# An antibody against a phage regulatory protein, step by step

The surface this antibody covers is mostly helical, with an exposed loop and a mix of charged and nonpolar side chains. It belongs to a regulatory protein from an unclassified Caudoviricetes virus.

Target sequence: MPEKWTGRLIGRMHNERITYEQLANEMGVNKAYISMILNGKRKPPNIQKRMETALEAIIKREREKQSQKKGEIT

Starting antibody Fv: VH: EVQLLESGGGLVQPGGSLRLSCAASGFTIRYYQMSWVRQAPGKGLELVSDIYGFGPDSATYYSDSVKDRFTISRDDSKNTLYLQMNSLRAEDTAVYYCTVIDGGILTYWGQGTLVTVSS VL: DIQLTQSPSSLSASVGDRVTITCRASQSLSEYGGDNLHWYQQKPGKAPKLLIYRISNLQSGVPSRFSGSGSGTDFTLTISSLQPEDFATYYCQHYKFGVFTFGGGTKVEIK

Predicted starting complex, target first:
């Protein structure tokens, strides 16, 4: 059974259009490992904090890139 | 035109201290993992330290060779990474590179700053 | 931690030769992080630059004569037809959970 935090993280990834591949690359693992954690099949120590930090970093960098792009195109 | 500019290297006696700076331009360092990588003369590349995370929740790593002697930090408002080096030893002599990690890859490198520890 | 052993430590080859450089990991990289091995080129007096990422993907602007392959513990960088500008030292690098290491390097000399 997936934990509630994994559902929230998946929802945030969907809304921010962040792929499992992006998260896997950020953490230095493959997509299968990400999928196992998010589906509750693996529960490494401190994994929630690690994944949330990685996702936040990706989201904020993507938002910054989009903001700079809009400024350049206008 | 991403640039990383290291400074603060020089000649120092054993037991001395130096502070390295890495000023970033063309991007914002705040949301990246940043690192210091060094290369002793004629030798390979060695991770010295890295920093990841945001504000007070930043996580740091130090190689065993520098642990408890070096401190990595950054000032996001100045877009600058720092390395405080204390109790310097001859084996710390190297070119020190500032790098940005993106997806586990060292994407941008500075030109390096030379630290020489010699009596 | 994972150690990376590169071989050879140096080599000398002629323009046009096929060159192969090996990176061997102390543990298999196939489990959950099996594609997090990268290659860098460093020319004398310069900082390293990314050449190949995640085993086999060429960085933008890298000539197609460069290729990477491998799995498990054994990885290779190949230069299919060596050019004078390929005189450099090559490093492999591994990353997992915020920690990275470098191989010892392979110096390529052009004759």
């Amino acid at each position: 059974m997936p934990e509630k935090w994994t559902g929230r993280l998946i929802g945030r990834m969907h809304n921010e259009r962040i792929t499992y591949e992006q998260l896997a690359n950020e953490m230095g693992v493959n997509k299968a490992y990400i999928s196992m954690i998010l589906n509750g099949k693996r529960k490494p120590p401190n994994i929630q904090k690690r994944m949330e930090t990685a996702l936040e970093a990706i989201i904020k960098r993507e938002r910054e890139k989009q903001s700079q792009k809009k400024g350049e195109i206008t | 035109e991403v640039q990383l500019l290291e400074s603060g290297g020089g000649l120092v006696q054993p037991g001395g201290s130096l502070r390295l700076s890495c000023a970033a331009s063309g991007f914002t360092i705040r949301y990246y993992q940043m690192s210091w990588v060094r290369q002793a003369p004629g030798k390979g590349l060695e991770l010295v330290s890295d920093i990841y995370g945001f504000g007070p929740d930043s996580a740091t790593y130090y190689s065993d060779s520098v642990k408890d002697r070096f401190t990595i930090s950054r000032d996001d408002s100045k877009n600058t990474l720092y390395l405080q080096m204390n109790s310097l030893r001859a084996e710390d002599t190297a070119v020190y590179y500032c790098t940005v990690i993106d997806g586990g890859i060292l994407t941008y490198w500075g030109q390096g700053t030379l630290v020489t520890v010699s009596s | 931690d994972i150690q990376l052993t590169q071989s050879p430590s140096s080599l000398s080859a002629s323009v046009g030769d096929r060159v192969t450089i090996t990176c061997r990991a102390s543990q298999s990289l196939s489990e959950y992080g099996g594609d997090n091995l990268h290659w860098y080129q460093q020319k004398p007096g310069k900082a390293p630059k990314l050449l190949i990422y995640r085993i086999s993907n060429l960085q933008s602007g890298v000539p197609s004569r460069f290729s990477g392959s491998g799995s498990g513990t054994d990885f290779t960088l190949t230069i299919s037809s060596l050019q004078p500008e390929d005189f450099a030292t090559y490093y492999c690098q591994h990353y997992k959970f915020g920690v990275f290491t470098f191989g010892g390097g392979t110096k390529v000399e052009i004759k």

All structures and outcomes here are computed, not measured. Numbering is sequential along each chain; H: and L: mark the antibody's heavy and light chains, and unprefixed residues are the target's. Each step modifies the parent, the best design so far.

## Step 1

What follows from changing H:threonine 28 to arginine, H:tyrosine 52 to aspartate and L:glutamate 31 to tyrosine?

Prediction: Computed binding goes down sharply, and the parent stays. In the parent, H:Thr28 hydrogen-bonds to Glu64, H:Tyr52 bonds to Glu26 and rests on Thr53 and Ala57, and L:Glu31 grazes Asn30. The variant cannot be placed reliably, but aspartate near Glu26 may be repelled.

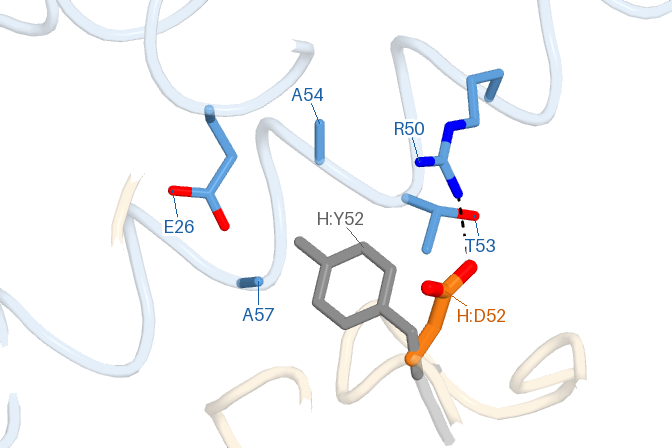
H:tyrosine 52 (gray) to aspartate (orange), with target Glu26, Thr53 and Ala57 in blue. Here and below, any dashes link polar atoms that lie close in one sampled model; a bond that most other predictions lack is treated as absent in the text.

## Step 2

What about H:threonine 28 to histidine with L:arginine 54 to leucine?

Prediction: The pair ranks far worse and is dropped. H:Thr28's bond to Glu64 and L:Arg54's contact with Asn25 are both at stake. Leucine may suit polar Asn25 poorly, though the new contacts are uncertain.

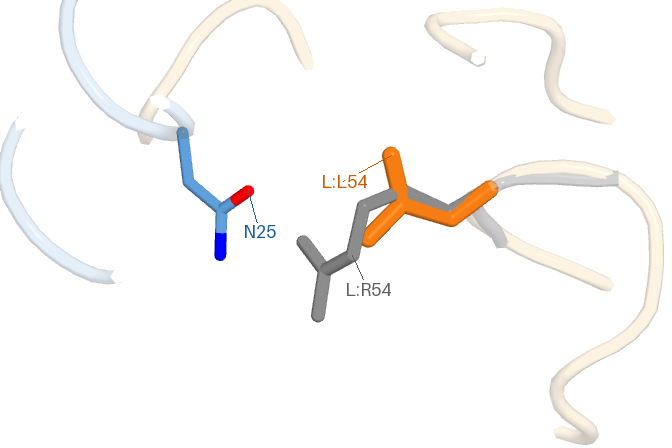
L:arginine 54 to leucine beside Asn25, overlaid on the parent's pose.

## Step 3

How do H:tyrosine 32 to phenylalanine and L:tyrosine 32 to threonine fare?

Prediction: They rank far worse. The parent's H:Tyr32 lies against Arg61, while L:Tyr32 covers Tyr33, Met36 and Arg42 and hydrogen-bonds to that arginine. No dependable structure emerges, but threonine is probably too small for this patch.

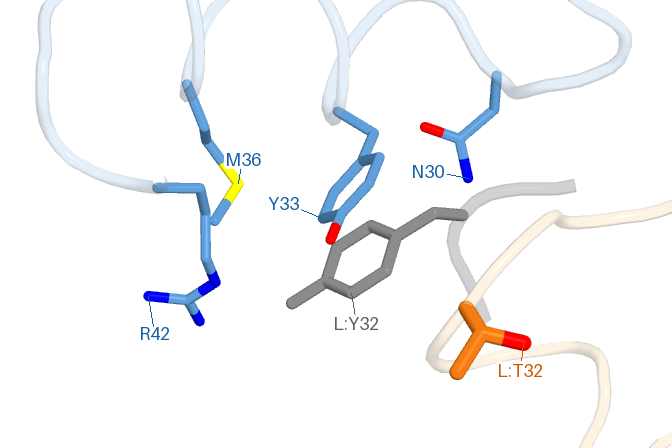
L:tyrosine 32 to threonine, with Asn30, Tyr33, Met36 and Arg42.

## Step 4

What happens with H:threonine 28 to arginine and H:tyrosine 32 to serine?

Prediction: Computed binding goes down. These residues of the first heavy-chain loop meet Glu64 and Arg61 in the parent. The new arrangement is unclear; serine plausibly leaves Arg61 without a ring to lean on.

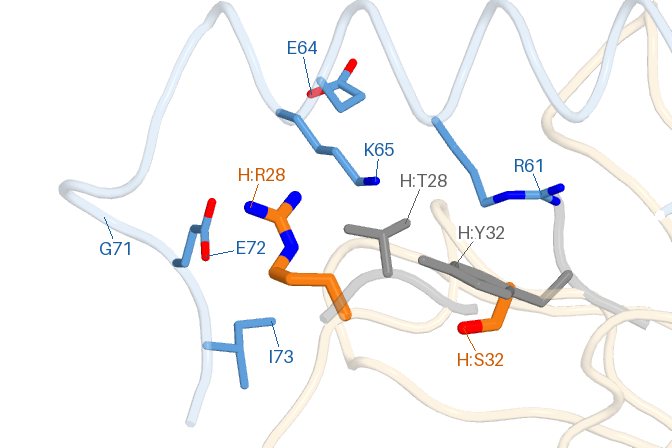
H:threonine 28 to arginine and H:tyrosine 32 to serine, with Arg61 and Glu64.

## Step 5

In the third heavy-chain loop, what do H:aspartate 102 to tyrosine and H:glycine 104 to tryptophan do?

Prediction: The variant ranks worse. H:Asp102 sits near the like charge of Glu26 but forms a salt bridge with Arg61, and H:Gly104 skims Asn25. Losing the bridge or crowding the loop could be responsible, although neither ring is placed with confidence.

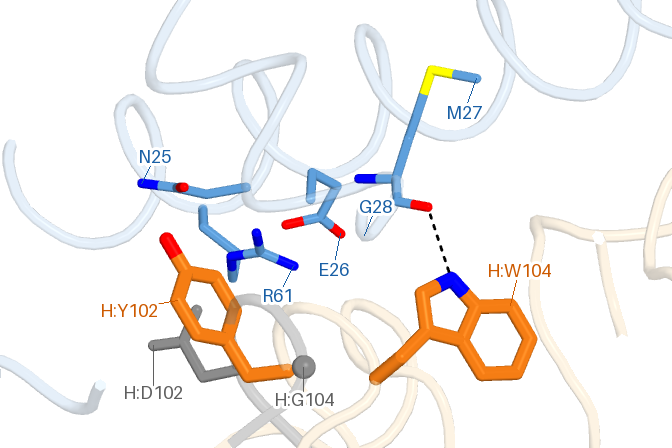
H:aspartate 102 to tyrosine and H:glycine 104 to tryptophan, with Asn25, Glu26 and Arg61.

## Step 6

Where do H:tyrosine 31 to histidine, L:glycine 34 to tyrosine and L:tyrosine 95 to histidine lead?

Prediction: Computed binding goes far down. In the parent, H:Tyr31 lies along Lys60 and Arg61, L:Gly34 brushes Asn30, and L:Tyr95 covers Gly28 and bonds to Glu26's backbone. Smaller, more polar histidines may pack less well, but their contacts are unresolved.

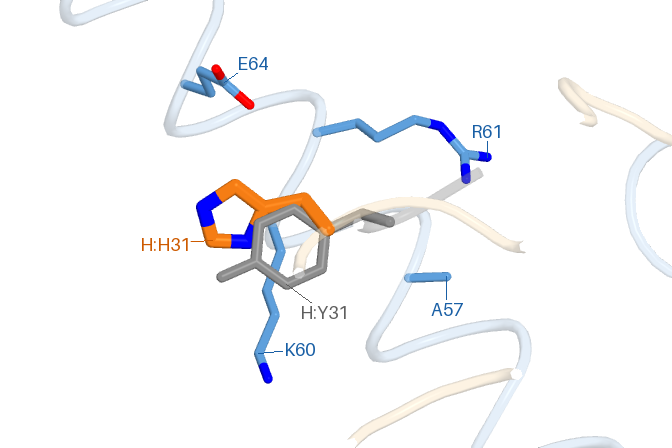
H:tyrosine 31 to histidine, with Lys60, Arg61 and Glu64.

## Step 7

What comes of H:tyrosine 32 to aspartate, L:tyrosine 32 to histidine and L:glycine 33 to serine?

Prediction: This ranks far worse. L:Gly33 only grazes Gly28 and Val29, so losing the tyrosines against Arg61 and the Met36 patch seems the likelier cause. There is no reliable pose to confirm it.

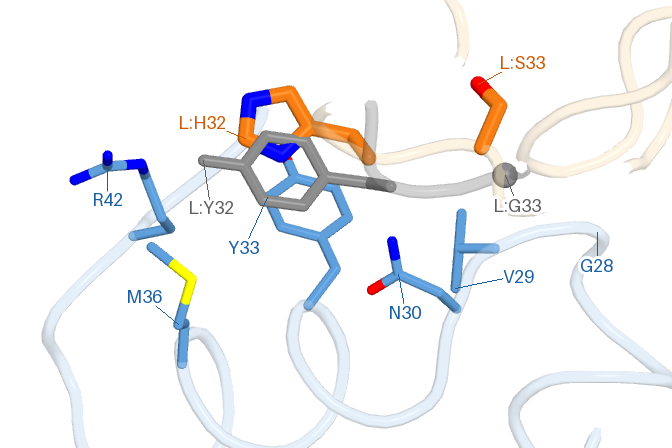
L:tyrosine 32 to histidine and L:glycine 33 to serine, with Gly28, Tyr33, Met36 and Arg42.

## Step 8

How about H:isoleucine 29 to leucine with L:glycine 33 to glutamate?

Prediction: Computed binding goes up, and this becomes the parent. Neither residue at H:29 keeps steady contact with the target, and L:Glu33 merely brushes Gly28 and Asn30, where glycine brushed Gly28 and Val29. These contacts do not explain the gain.

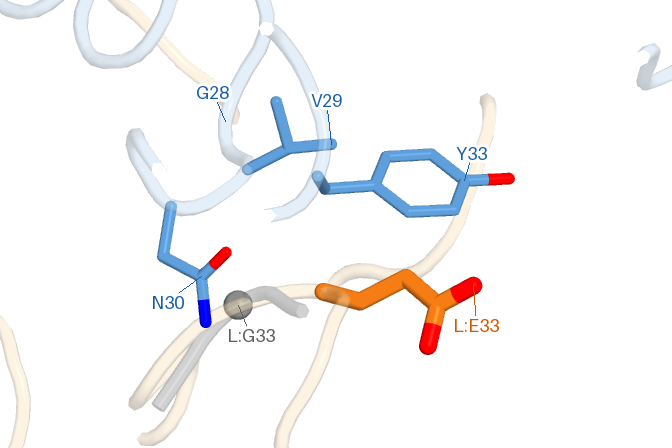
L:glycine 33 to glutamate, with Gly28, Val29 and Asn30.

## Step 9

What is the effect of L:glutamate 31 to tyrosine and L:tyrosine 95 to glutamine?

Prediction: They rank far worse than the new parent. There, L:Glu31 bonds through its backbone to Asn30, and L:Tyr95 covers Gly28. Glycine exposes backbone that a flat ring can lie against, which glutamine may do poorly; the variant's placement is uncertain.

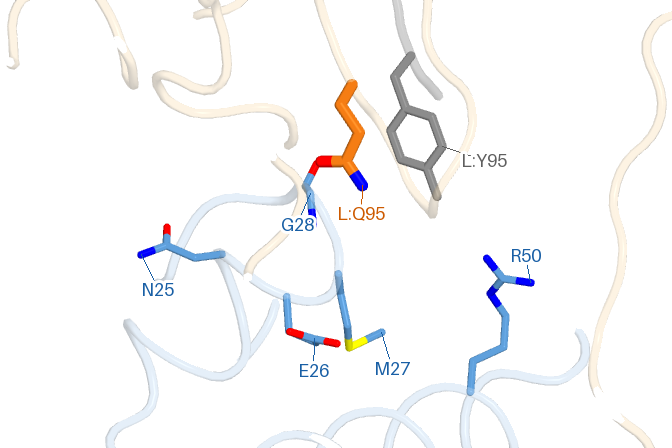
L:tyrosine 95 to glutamine, with Glu26, Met27 and Gly28.

## Step 10

How does the design respond to H:tyrosine 31 to arginine and L:glutamate 33 to histidine?

Prediction: Computed binding drops steeply. H:Tyr31 rests on Lys60, Arg61 and Glu64, whereas L:Glu33 is peripheral. With no trustworthy new structure, repulsion between the arginine and Lys60 or Arg61 remains a guess.

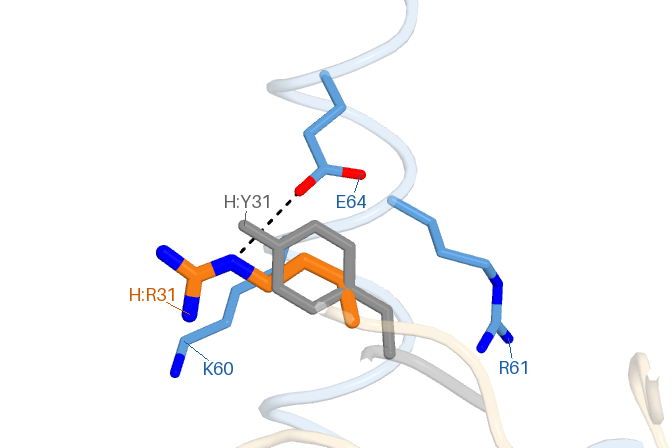
H:tyrosine 31 to arginine, with Lys60, Arg61 and Glu64.

## Step 11

What results from H:threonine 28 to asparagine, H:phenylalanine 54 to histidine and L:arginine 54 to threonine?

Prediction: The trio ranks far worse. It replaces hydrogen-bond partners of Glu64 and Asn25, along with H:Phe54, which lies on Glu56, Ala57 and Lys60. Any of these could matter, and the new interface is undetermined.

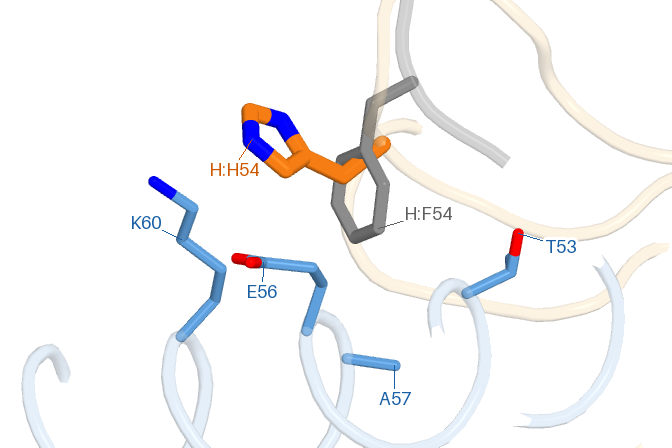
H:phenylalanine 54 to histidine, with Glu56, Ala57 and Lys60.

## Step 12

And H:phenylalanine 54 to lysine with L:tyrosine 95 to histidine?

Prediction: Computed binding goes down heavily. Lysine would put positive charge where a nonpolar ring meets Lys60, and histidine may cover Gly28 less well. Neither idea has a firm pose behind it.

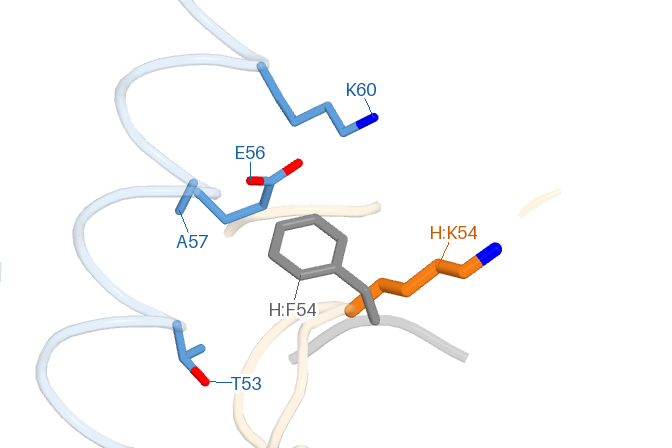
H:phenylalanine 54 to lysine, overlaid on the parent's pose, with Glu56, Ala57 and Lys60.

## Step 13

What do H:glycine 55 to proline and H:aspartate 102 to glutamate bring?

Prediction: The design ranks far worse. H:Gly55 has no lasting target contact, but proline could distort the loop carrying H:Phe54. H:Asp102 is already close to Glu26, and a longer acid might increase repulsion. The resulting geometry is unsettled.

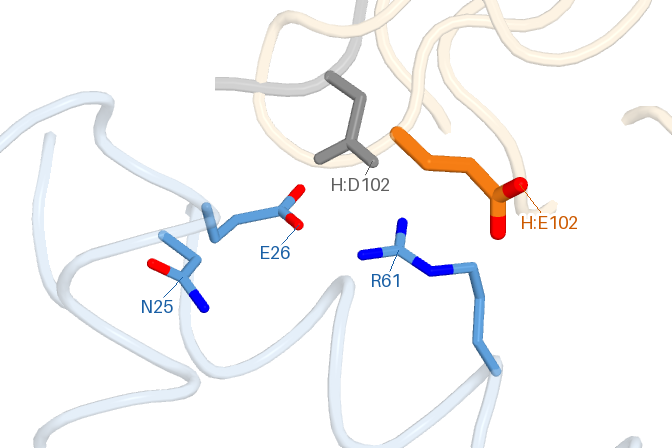
H:aspartate 102 to glutamate, with Asn25, Glu26 and Arg61.

## Step 14

How do H:tyrosine 31 to tryptophan, H:glycine 103 to aspartate and L:asparagine 36 to glycine compare with the parent?

Prediction: Computed binding falls a long way, so the step 8 parent stays. Tryptophan may fit poorly against Lys60 and Arg61, aspartate adds charge near Glu26, and glycine lacks the amide that bonds to Gly28's backbone. These inferences rest on the parent's contacts alone.

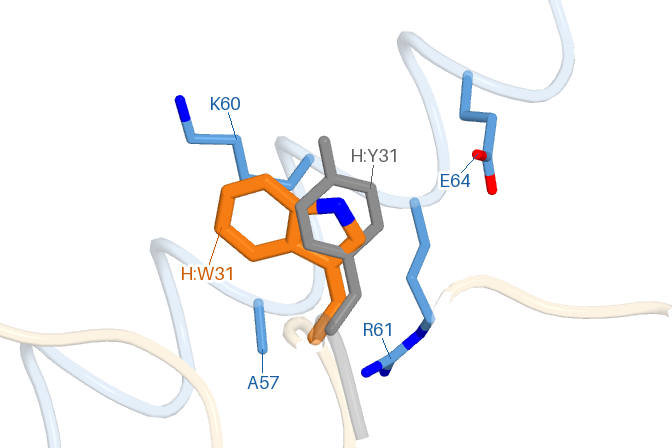
H:tyrosine 31 to tryptophan, overlaid on the parent's pose, with Lys60, Arg61 and Glu64.

## Step 15

What follows from H:glycine 53 to tyrosine, L:tyrosine 95 to phenylalanine and L:phenylalanine 97 to leucine?

Prediction: The variant ranks better, and all three substitutions carry forward. Where glycine only skimmed Thr53, H:Tyr53 lies against Glu26, Thr53, Ala54 and Ala57. It takes over the hydrogen bond to Glu26 from H:Tyr52, which also leaves Ala57.

L:Phe95 keeps a ring on Gly28 and adds Met27. L:Leu97 trades packing against Tyr33 and Arg50 for Met27, retains Val29, and bonds through its backbone to Met27 and Arg50. Both the fuller helix contact and the nonpolar fit around Met27 may help, but no substitution is isolated.

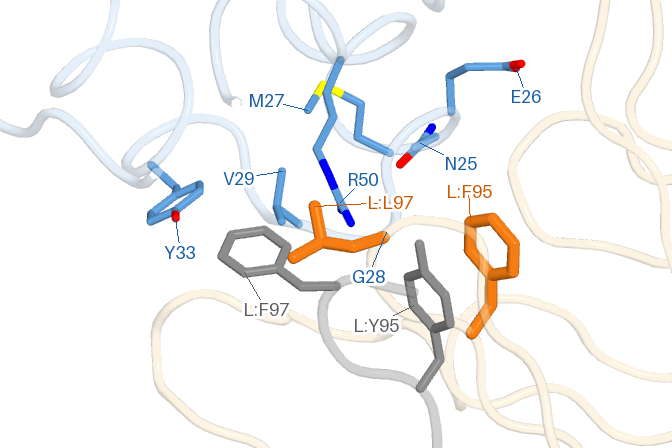
L:tyrosine 95 to phenylalanine and L:phenylalanine 97 to leucine, with Met27, Gly28, Val29 and Arg50.

## Step 16

What happens with H:phenylalanine 27 to histidine and L:tyrosine 32 to phenylalanine?

Prediction: Computed binding goes down sharply, and the parent is kept. Lacking a hydroxyl, L:Phe32 loses the hydrogen bond to Arg42, though it keeps its packing and gains contact with Ala32 and further bonding to Asn30.

H:His27 gives up a faint touch on Glu64. Nearby, hydrogen bonds from H:Gly26 to Gln68 and from H:Thr28 to Glu64 disappear, while H:Tyr31 gains contact with Glu64. This suggests a shifted loop, but either substitution could account for the drop.

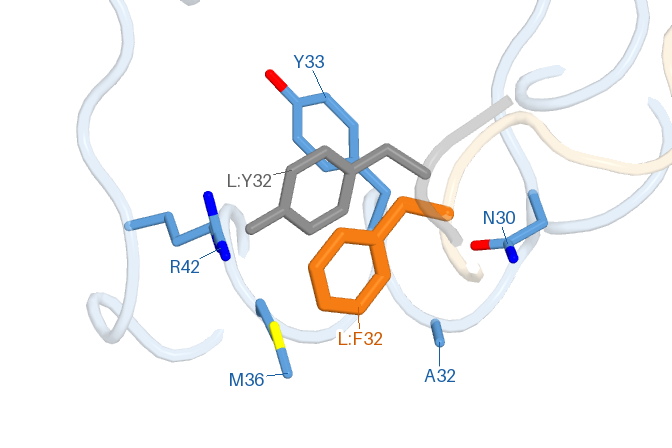
L:tyrosine 32 to phenylalanine, with Asn30, Ala32, Tyr33, Met36 and Arg42.

## Step 17

Where do L:glycine 34 to lysine and L:lysine 96 to histidine lead?

Prediction: Computed binding goes up, and both are kept. L:Lys96 only grazed Met27 and Gly28, whereas L:His96 hydrogen-bonds to Gly28's backbone. That may outweigh L:Leu97's lost contact with Val29. L:Lys34, like the glycine before it, makes no steady contact, although an indirect contribution is possible.

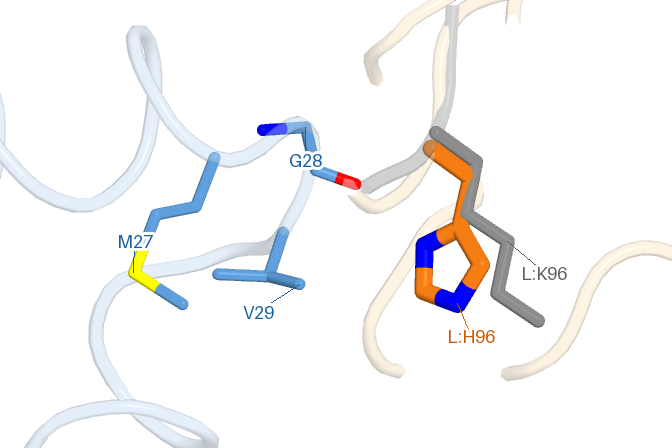
L:lysine 96 to histidine, with Met27, Gly28 and Val29.

## What this target wants

The best design combines steps 8, 15 and 17 and ranks far better than the start.

Final sequence: VH: EVQLLESGGGLVQPGGSLRLSCAASGFTLRYYQMSWVRQAPGKGLELVSDIYYFGPDSATYYSDSVKDRFTISRDDSKNTLYLQMNSLRAEDTAVYYCTVIDGGILTYWGQGTLVTVSS VL: DIQLTQSPSSLSASVGDRVTITCRASQSLSEYEKDNLHWYQQKPGKAPKLLIYRISNLQSGVPSRFSGSGSGTDFTLTISSLQPEDFATYYCQHFHLGVFTFGGGTKVEIK

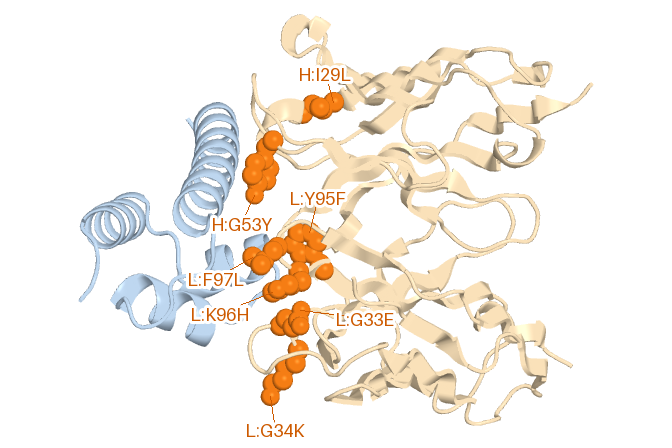
The final complex, with the target pale blue, the antibody pale orange and side chains that differ from the start as orange spheres.

Along the helix from Thr53 to Glu64, the predictions favor aromatic side chains: H:Tyr31 and H:Tyr32 against Arg61, and H:Tyr53 and H:Phe54 over Thr53 and Ala57. Polar links accompany them, from H:Thr28 to Glu64, H:Tyr53 to Glu26 and H:Asp102 to Arg61.

Around Met27 and Gly28, they favor nonpolar L:Phe95 and L:Leu97, with L:Asn36 and L:His96 hydrogen-bonding to the target's backbone. L:Tyr32 covers Tyr33, Met36 and Arg42, and every variant replacing it ranks far worse.

The predictions discourage swapping interface rings for small, polar or charged residues, adding acid near Glu26, and adding positive charge near Lys60. Because every step combines substitutions, these preferences for individual positions remain inferences.